Designing a minibinder against a HAD-IA family hydrolase

The binder covers a mostly helical surface of a HAD-IA family hydrolase from Rhodobacterales, where aromatic and other nonpolar side chains lie among acidic residues, beside a short loop.

Target sequence: MLKNVIFDFGNVLVRWEPYNALSDFFPSKSDMLAKFEEIEFFAWNTEQDRGRSWAEGFMWVADNHPNDADIFDAYYAKLQDAHRDPVEGMPNLVNELINSGVNVLGLTNAAEESFQAARTTVPQVDRMTDVLVSAREGLIKPSPEIFELCISRNELTASETLFVDDNKGNCEGAMAVGLKAHHFQNASTLTAQLIKEGLLTLA

The binder has 72 residues and meets this surface with an N-terminal loop and two helices.

Starting design: MDNRPPLSKKEVEQLVDRWKKLVPKYQKKLAELEKKGEKGKKEYEELKKEFKKVTKFYFKLLYFSLIYHLNN

This is the structural model for those sequences.
Amino acid sequence: MLKNVIFDFGNVLVRWEPYNALSDFFPSKSDMLAKFEEIEFFAWNTEQDRGRSWAEGFMWVADNHPNDADIFDAYYAKLQDAHRDPVEGMPNLVNELINSGVNVLGLTNAAEESFQAARTTVPQVDRMTDVLVSAREGLIKPSPEIFELCISRNELTASETLFVDDNKGNCEGAMAVGLKAHHFQNASTLTAQLIKEGLLTLA
Amino acid sequence: MDNRPPLSKKEVEQLVDRWKKLVPKYQKKLAELEKKGEKGKKEYEELKKEFKKVTKFYFKLLYFSLIYHLNN
């Protein structure tokens, strides 16, 4: 009997689209992604999610990709644009869960700055029991420690808790500590599972 | 809108220290390339552009933190 739902943020509650922040630099998302591979943007961003400060992250950029520092700076200057859009259907779904008395939490791999941008698009953060942010804890999905911290801090029963994430590795990490997991595709398929589990009813 | 949080005093000091260590490295390399004359001219101009970008980047970070601390 499920009682709790833990939501990922990026591409579950809010779309993460760096191109929205960097469209002035690149004629297309494809060009941006090719450049991101060259400048190690995603690996750099993972360290920000792990808790490296933006200043230390930019010191790394100056050391390793000095000619592209303006791209990293522009991304951080426009983080709100990268987190502009909620995922279709999810604001209503999360509100329905909360209104029906389901215990709703968040667990996101994010730098502090990224989380603050994302929460502007996800006002439901203020209605959640708790939101764990990887950078605040120095722990990151799919490592078991961040799932275990979420469970212990909120006194959850793992077998009564559904973890929702678009990343298969994070879902596997959650299951390894006893959580149930839903590999997120869209609001419609999640809704179907929540109805099947008895957390929502057909209207 | 740039919503980066302020740097701590320690982070500002680290930023200044790192920039101070970078400047002589660039200056030495530029001087070496200048001695090559025409053979080093392309690389000299590329490195000079890089040094300008790095310097502008560090000044932006310091300015951002200075303005915050002056207002708070």

All structures and effects on binding described here come from computation, not experiment. Each mutant is built on, and compared with, the best design so far, initially the starting design. Residues belong to the binder unless marked as the target's.

1. What happens with P5A+L7A+L15M, which trims the loop and alters the first helix? Result: a large predicted loss. Originally, P5 and L7 rest against target W54, and L15 against target M59. The mutant cannot be placed reliably. Alanine may offer too little nonpolar surface, though the swaps are not tested separately.

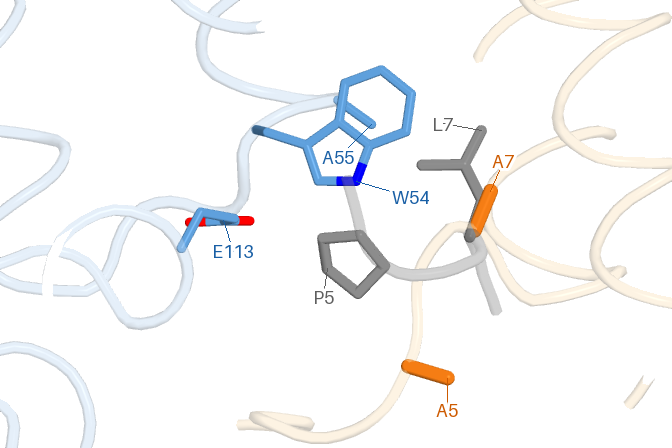
P5A and L7A laid onto the earlier pose near target W54, A55 and E113, with old side chains gray, new ones orange and target residues blue. Only one of the repeated predictions is pictured each time, with dashes for its possible hydrogen bonds; the text follows the consensus of the predictions, so the two can differ.

2. How does L7F+K56R+N71R fare, with an aromatic ring in the loop and arginines on the second helix? Result: predicted affinity is essentially unchanged, and the swaps are dropped. F7 lies against target W54 and A55 as leucine does, suggesting room for another large hydrophobe. Positions 56 and 71 make no lasting target contact before or after.

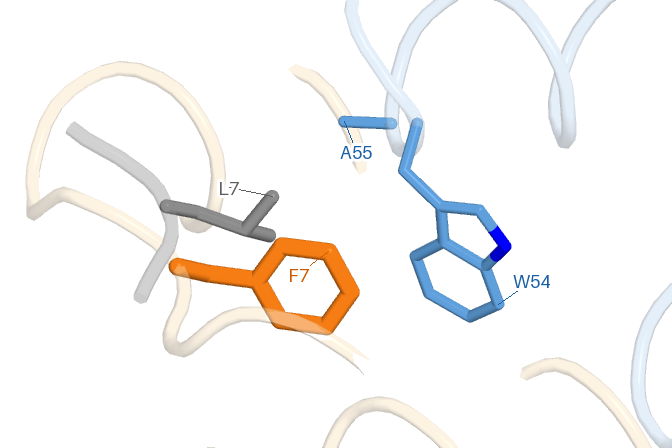
L7F beside target W54 and A55.

3. What if the same ring comes with less positive charge, in L7F+R18Q+K60M? Result: this is expected to reduce affinity sharply. R18 and K60 form salt bridges with target D63 and D73 respectively, which neutral replacements cannot do, and no dependable binding mode emerges. Since mutant 2 tolerates L7F, suspicion falls on one or both of the other swaps.

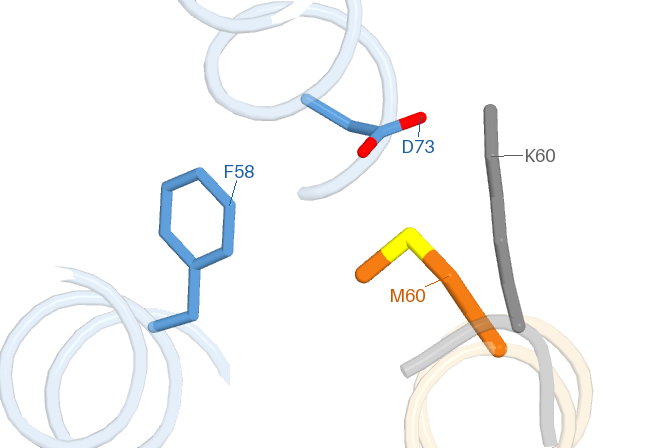
K60M laid onto the earlier pose near target F58 and D73.

4. How does the first helix respond to E11L+Q14H? Result: a predicted loss. E11 hydrogen-bonds to target S53, while Q14 leans on target M59. Leucine's side chain cannot form that bond, a possible cause, but the mutant's placement is too uncertain to tell.

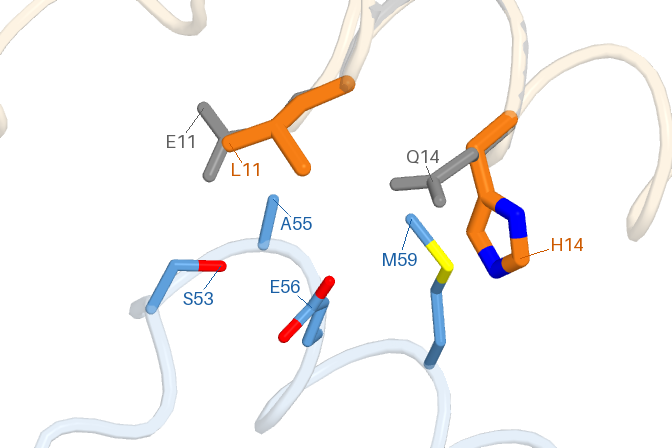
E11L and Q14H laid onto the earlier pose near target S53, A55, E56 and M59.

5. What follows from L7Q+E50K, a polar loop swap plus a charge reversal on the second helix? Result: a large loss is predicted. L7 covers target W54 and A55, while E50 sits against target P66 and hydrogen-bonds to target N67. Either change in chemistry could disturb these contacts, and the mutant finds no convincing position.

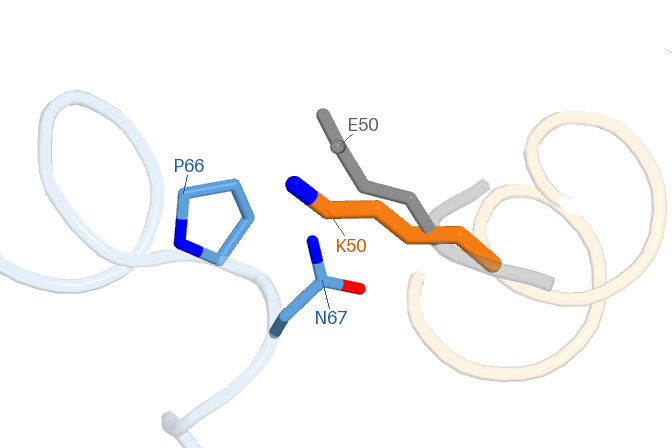
E50K laid onto the earlier pose near target P66 and N67.

6. What does Q14E+R18H do on the first helix? Result: a predicted gain, making this the best design so far. H18 keeps arginine's contact with target M59 and replaces the salt bridge to target D63 with a hydrogen bond, so a full charge seems unnecessary here. E14 gives up packing against target M59 and sits near target E56, a like charge. Histidine's fit may outweigh that repulsion, but neither swap is isolated.

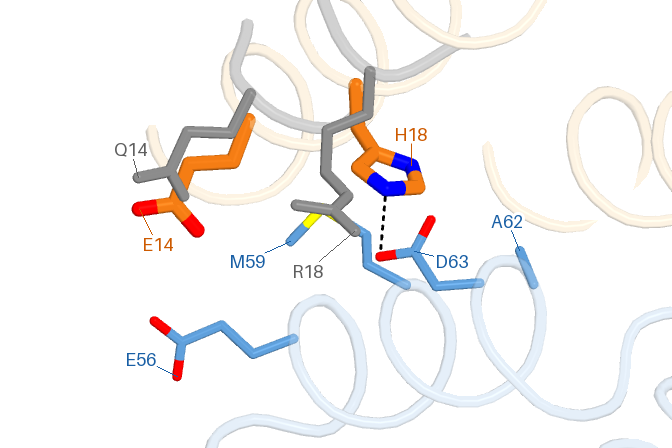
R18H and Q14E with target E56, M59, A62 and D63.

7. What comes of K48E+S65A on the second helix? Result: it is expected to enhance affinity greatly, and both swaps are kept. Neither position holds a target contact before or after. Elsewhere, P5 gains a backbone hydrogen bond to target Y76 and contact with target L79, L7 settles against target Y76, and E14 no longer crowds target E56. An indirect shift in seating is plausible, though the contacts do not show how it arises.

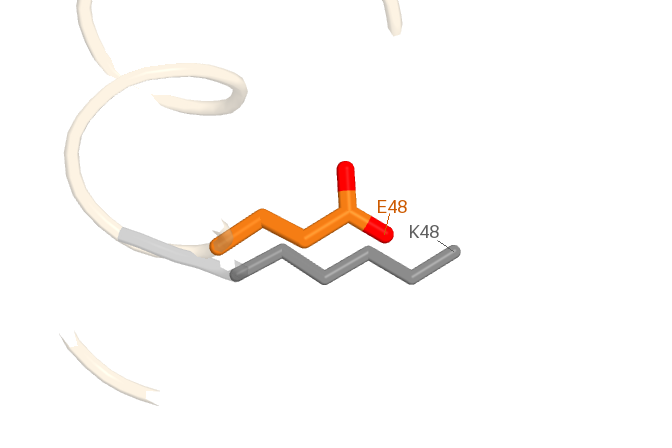
K48E, with no target residue close enough to draw.

8. How about E11L+Y58M, a nonpolar swap on each helix? Result: the prediction is a large loss. E11 now hydrogen-bonds to the backbone of target W54 and A55, whereas L11 only grazes that region. Position 58 moves from target A62 to target F58. E11L also appears in mutant 4, which suggests, without proving, that glutamate's hydrogen bonds matter.

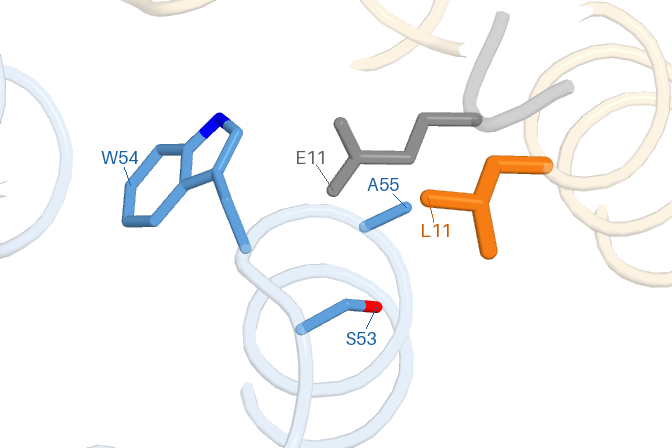
E11L near target S53, W54 and A55.

9. Where does Y26Q+K53L, also spanning both helices, leave the design? Result: with a large predicted loss. L53 still touches target N67 but lacks the amino group that lets lysine hydrogen-bond to its backbone. Q26 loses tyrosine's faint contact with target P66. Together they may loosen the hold on the target's loop.

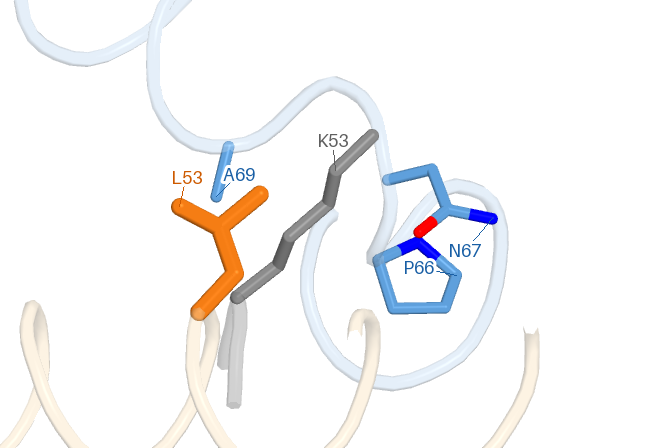
K53L beside target P66, N67 and A69.

10. What if the loop and first helix take R4Q+P5I+L15A? Result: affinity is expected to fall steeply. Before the swaps, R4 forms a salt bridge with target D73, P5 nestles among target Y76, L79 and E113, and L15 meets target A55. The new complex cannot be modelled with confidence. Lost charge, loop rigidity or bulk could each contribute.

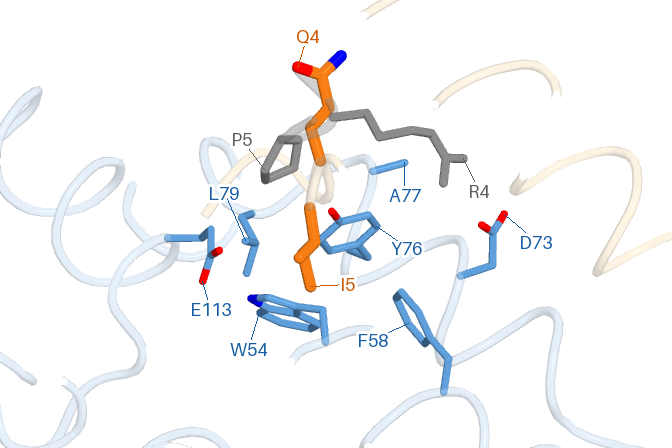
P5I and R4Q laid onto the earlier pose near target W54, D73, Y76, L79 and E113.

11. What is the effect of P5F+E14D+L61M, spread across the loop and both helices? Result: it is expected to reduce affinity. D14 sits more firmly against target M59, and M61 adds target W54 to leucine's contact with target F58. F5, however, keeps none of proline's contacts, so the loop's loss may outweigh the added packing.

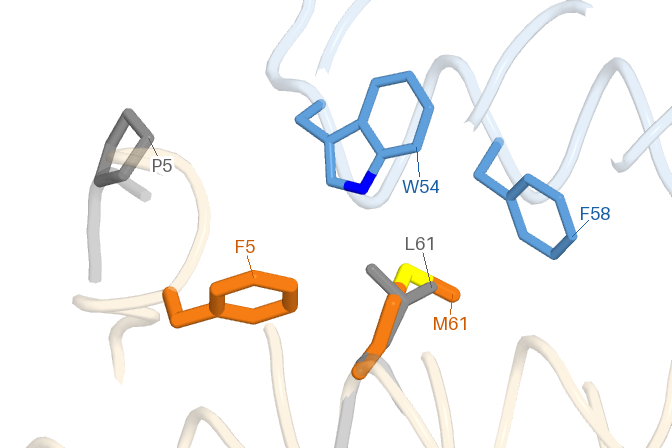
P5F and L61M near target W54 and F58, with the old binder laid onto the new pose.

12. What do the helix swaps D17N+K52G+H69Y bring? Result: a gain is predicted, and all three join the best design so far. None of these positions engages the target steadily, with either the old or the new side chain. The contacts leave this gain unexplained.

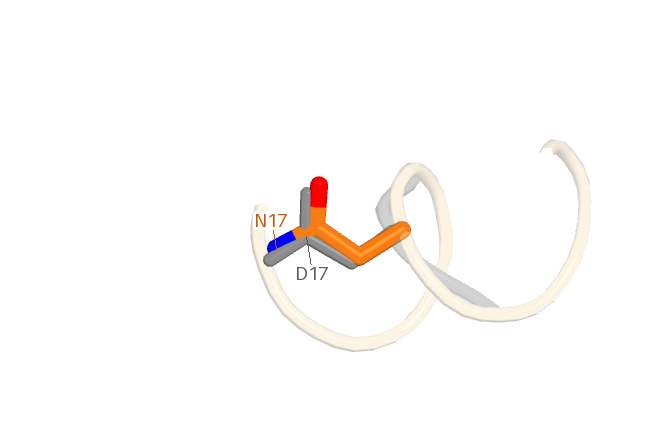
D17N, with no target residue near enough to show.

13. How does P5V+L61Y, in the loop and second helix, compare? Result: a large predicted loss. Y61 keeps leucine's contact with target F58, reaches target W54 and hydrogen-bonds to target D73. Yet V5 retains only target E113, and E11 loses its hydrogen bonds to the target backbone. A richer local fit apparently cannot make up for disruption elsewhere.

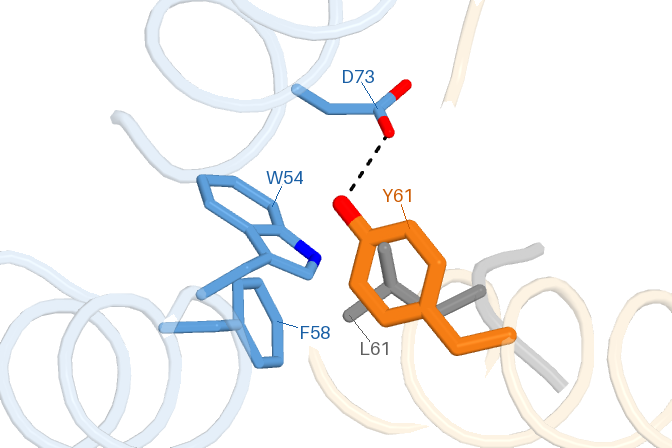
L61Y among target W54, F58 and D73.

14. What about R4V+Y26F+F57Y, which shortens a loop side chain and exchanges aromatics on the helices? Result: it is expected to reduce affinity greatly. V4 loses arginine's salt bridge to target D73, and F26 no longer brushes target P66. Y57 keeps most of phenylalanine's neighbors but trades target V61 for target D70. P5 also loses contacts, so a dislodged loop may be partly responsible.

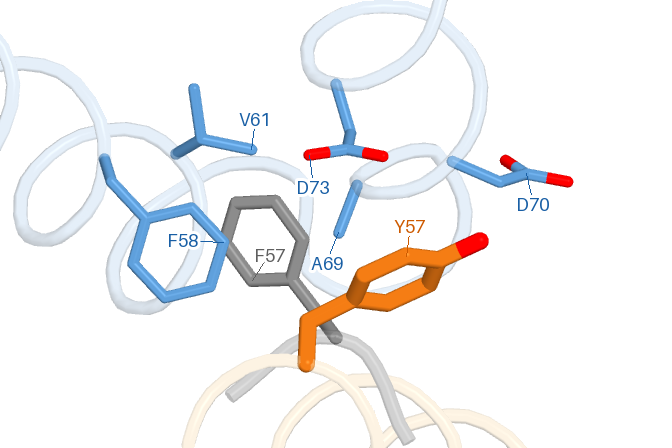
F57Y among target F58, V61, A69, D70 and D73.

15. What happens when E14D+Y58A shortens a side chain on each helix? Result: the predicted loss is large. Position 14 only skims the target either way, while A58 loses tyrosine's contact with target A62. The loop also sheds contacts, and a new salt bridge from K53 to target D70 does not compensate. Along with mutant 8, this hints that tyrosine suits position 58.

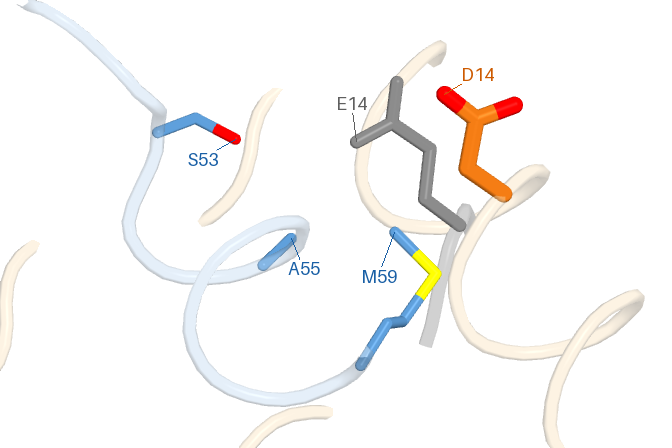
E14D near target S53, A55 and M59.

16. How does L7S+E50Y fare, placing hydroxyl groups in the loop and second helix? Result: a large loss in predicted affinity. L7 rests on target Y76 and E50 on target P66 and N67, but the mutant's own arrangement is unresolved. As in mutant 5, a polar residue at position 7 may be costly, though both mutants also change E50.

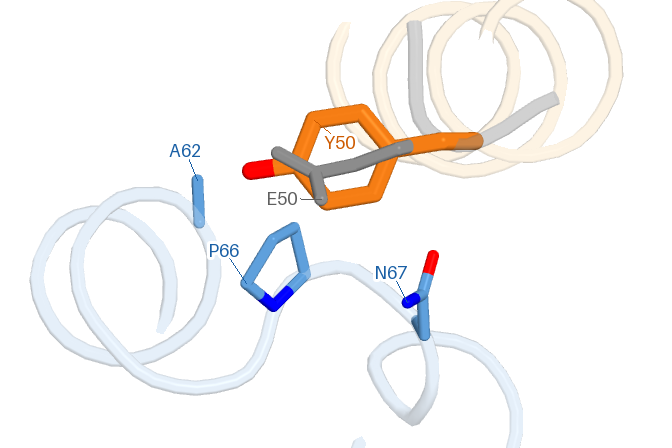
E50Y laid onto the earlier pose near target A62, P66 and N67.

The best design overall is mutant 12, which carries Q14E+D17N+R18H+K48E+K52G+S65A+H69Y. It shows a large predicted gain over the start, and its interface is modelled with confidence.

Final design: MDNRPPLSKKEVEELVNHWKKLVPKYQKKLAELEKKGEKGKKEYEELEKEFGKVTKFYFKLLYFALIYYLNN

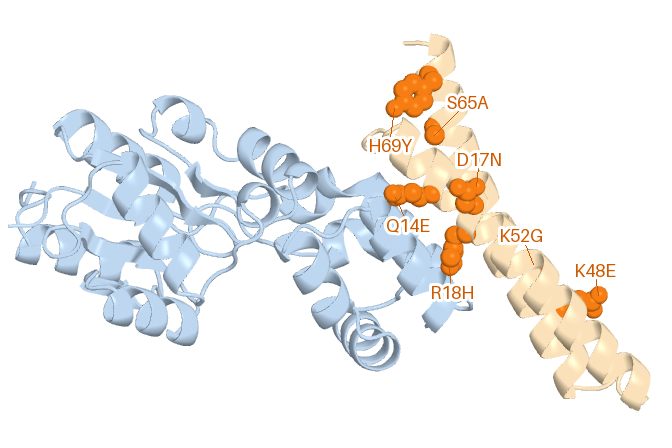
The whole final complex, with the target pale blue, the binder pale orange and side chains that differ from the start as orange spheres.

What, then, does this target want? Because the swaps come in groups, the preferences at single positions are inferences. In the binder's loop, the predictions favor a positive R4 for target D73, proline at position 5 against target Y76 and L79, and a sizable hydrophobe at position 7. On the first helix, they favor E11 accepting hydrogen bonds from the target backbone, and H18 combining packing against target M59 with a hydrogen bond to target D63.

On the second helix, the favored design lays aromatic F57 and Y58 and aliphatic L61 over the nonpolar patch around target F58, V61 and A62. E50, K53 and V54 hold target P66 and N67, while K60 pairs with target D73. Positions without target contact are worth varying, since predicted gains arise there too. The predictions argue against replacing P5, making position 7 small or polar, shrinking Y58, or exchanging the polar partners at positions 4, 11, 53 and 60 for nonpolar side chains.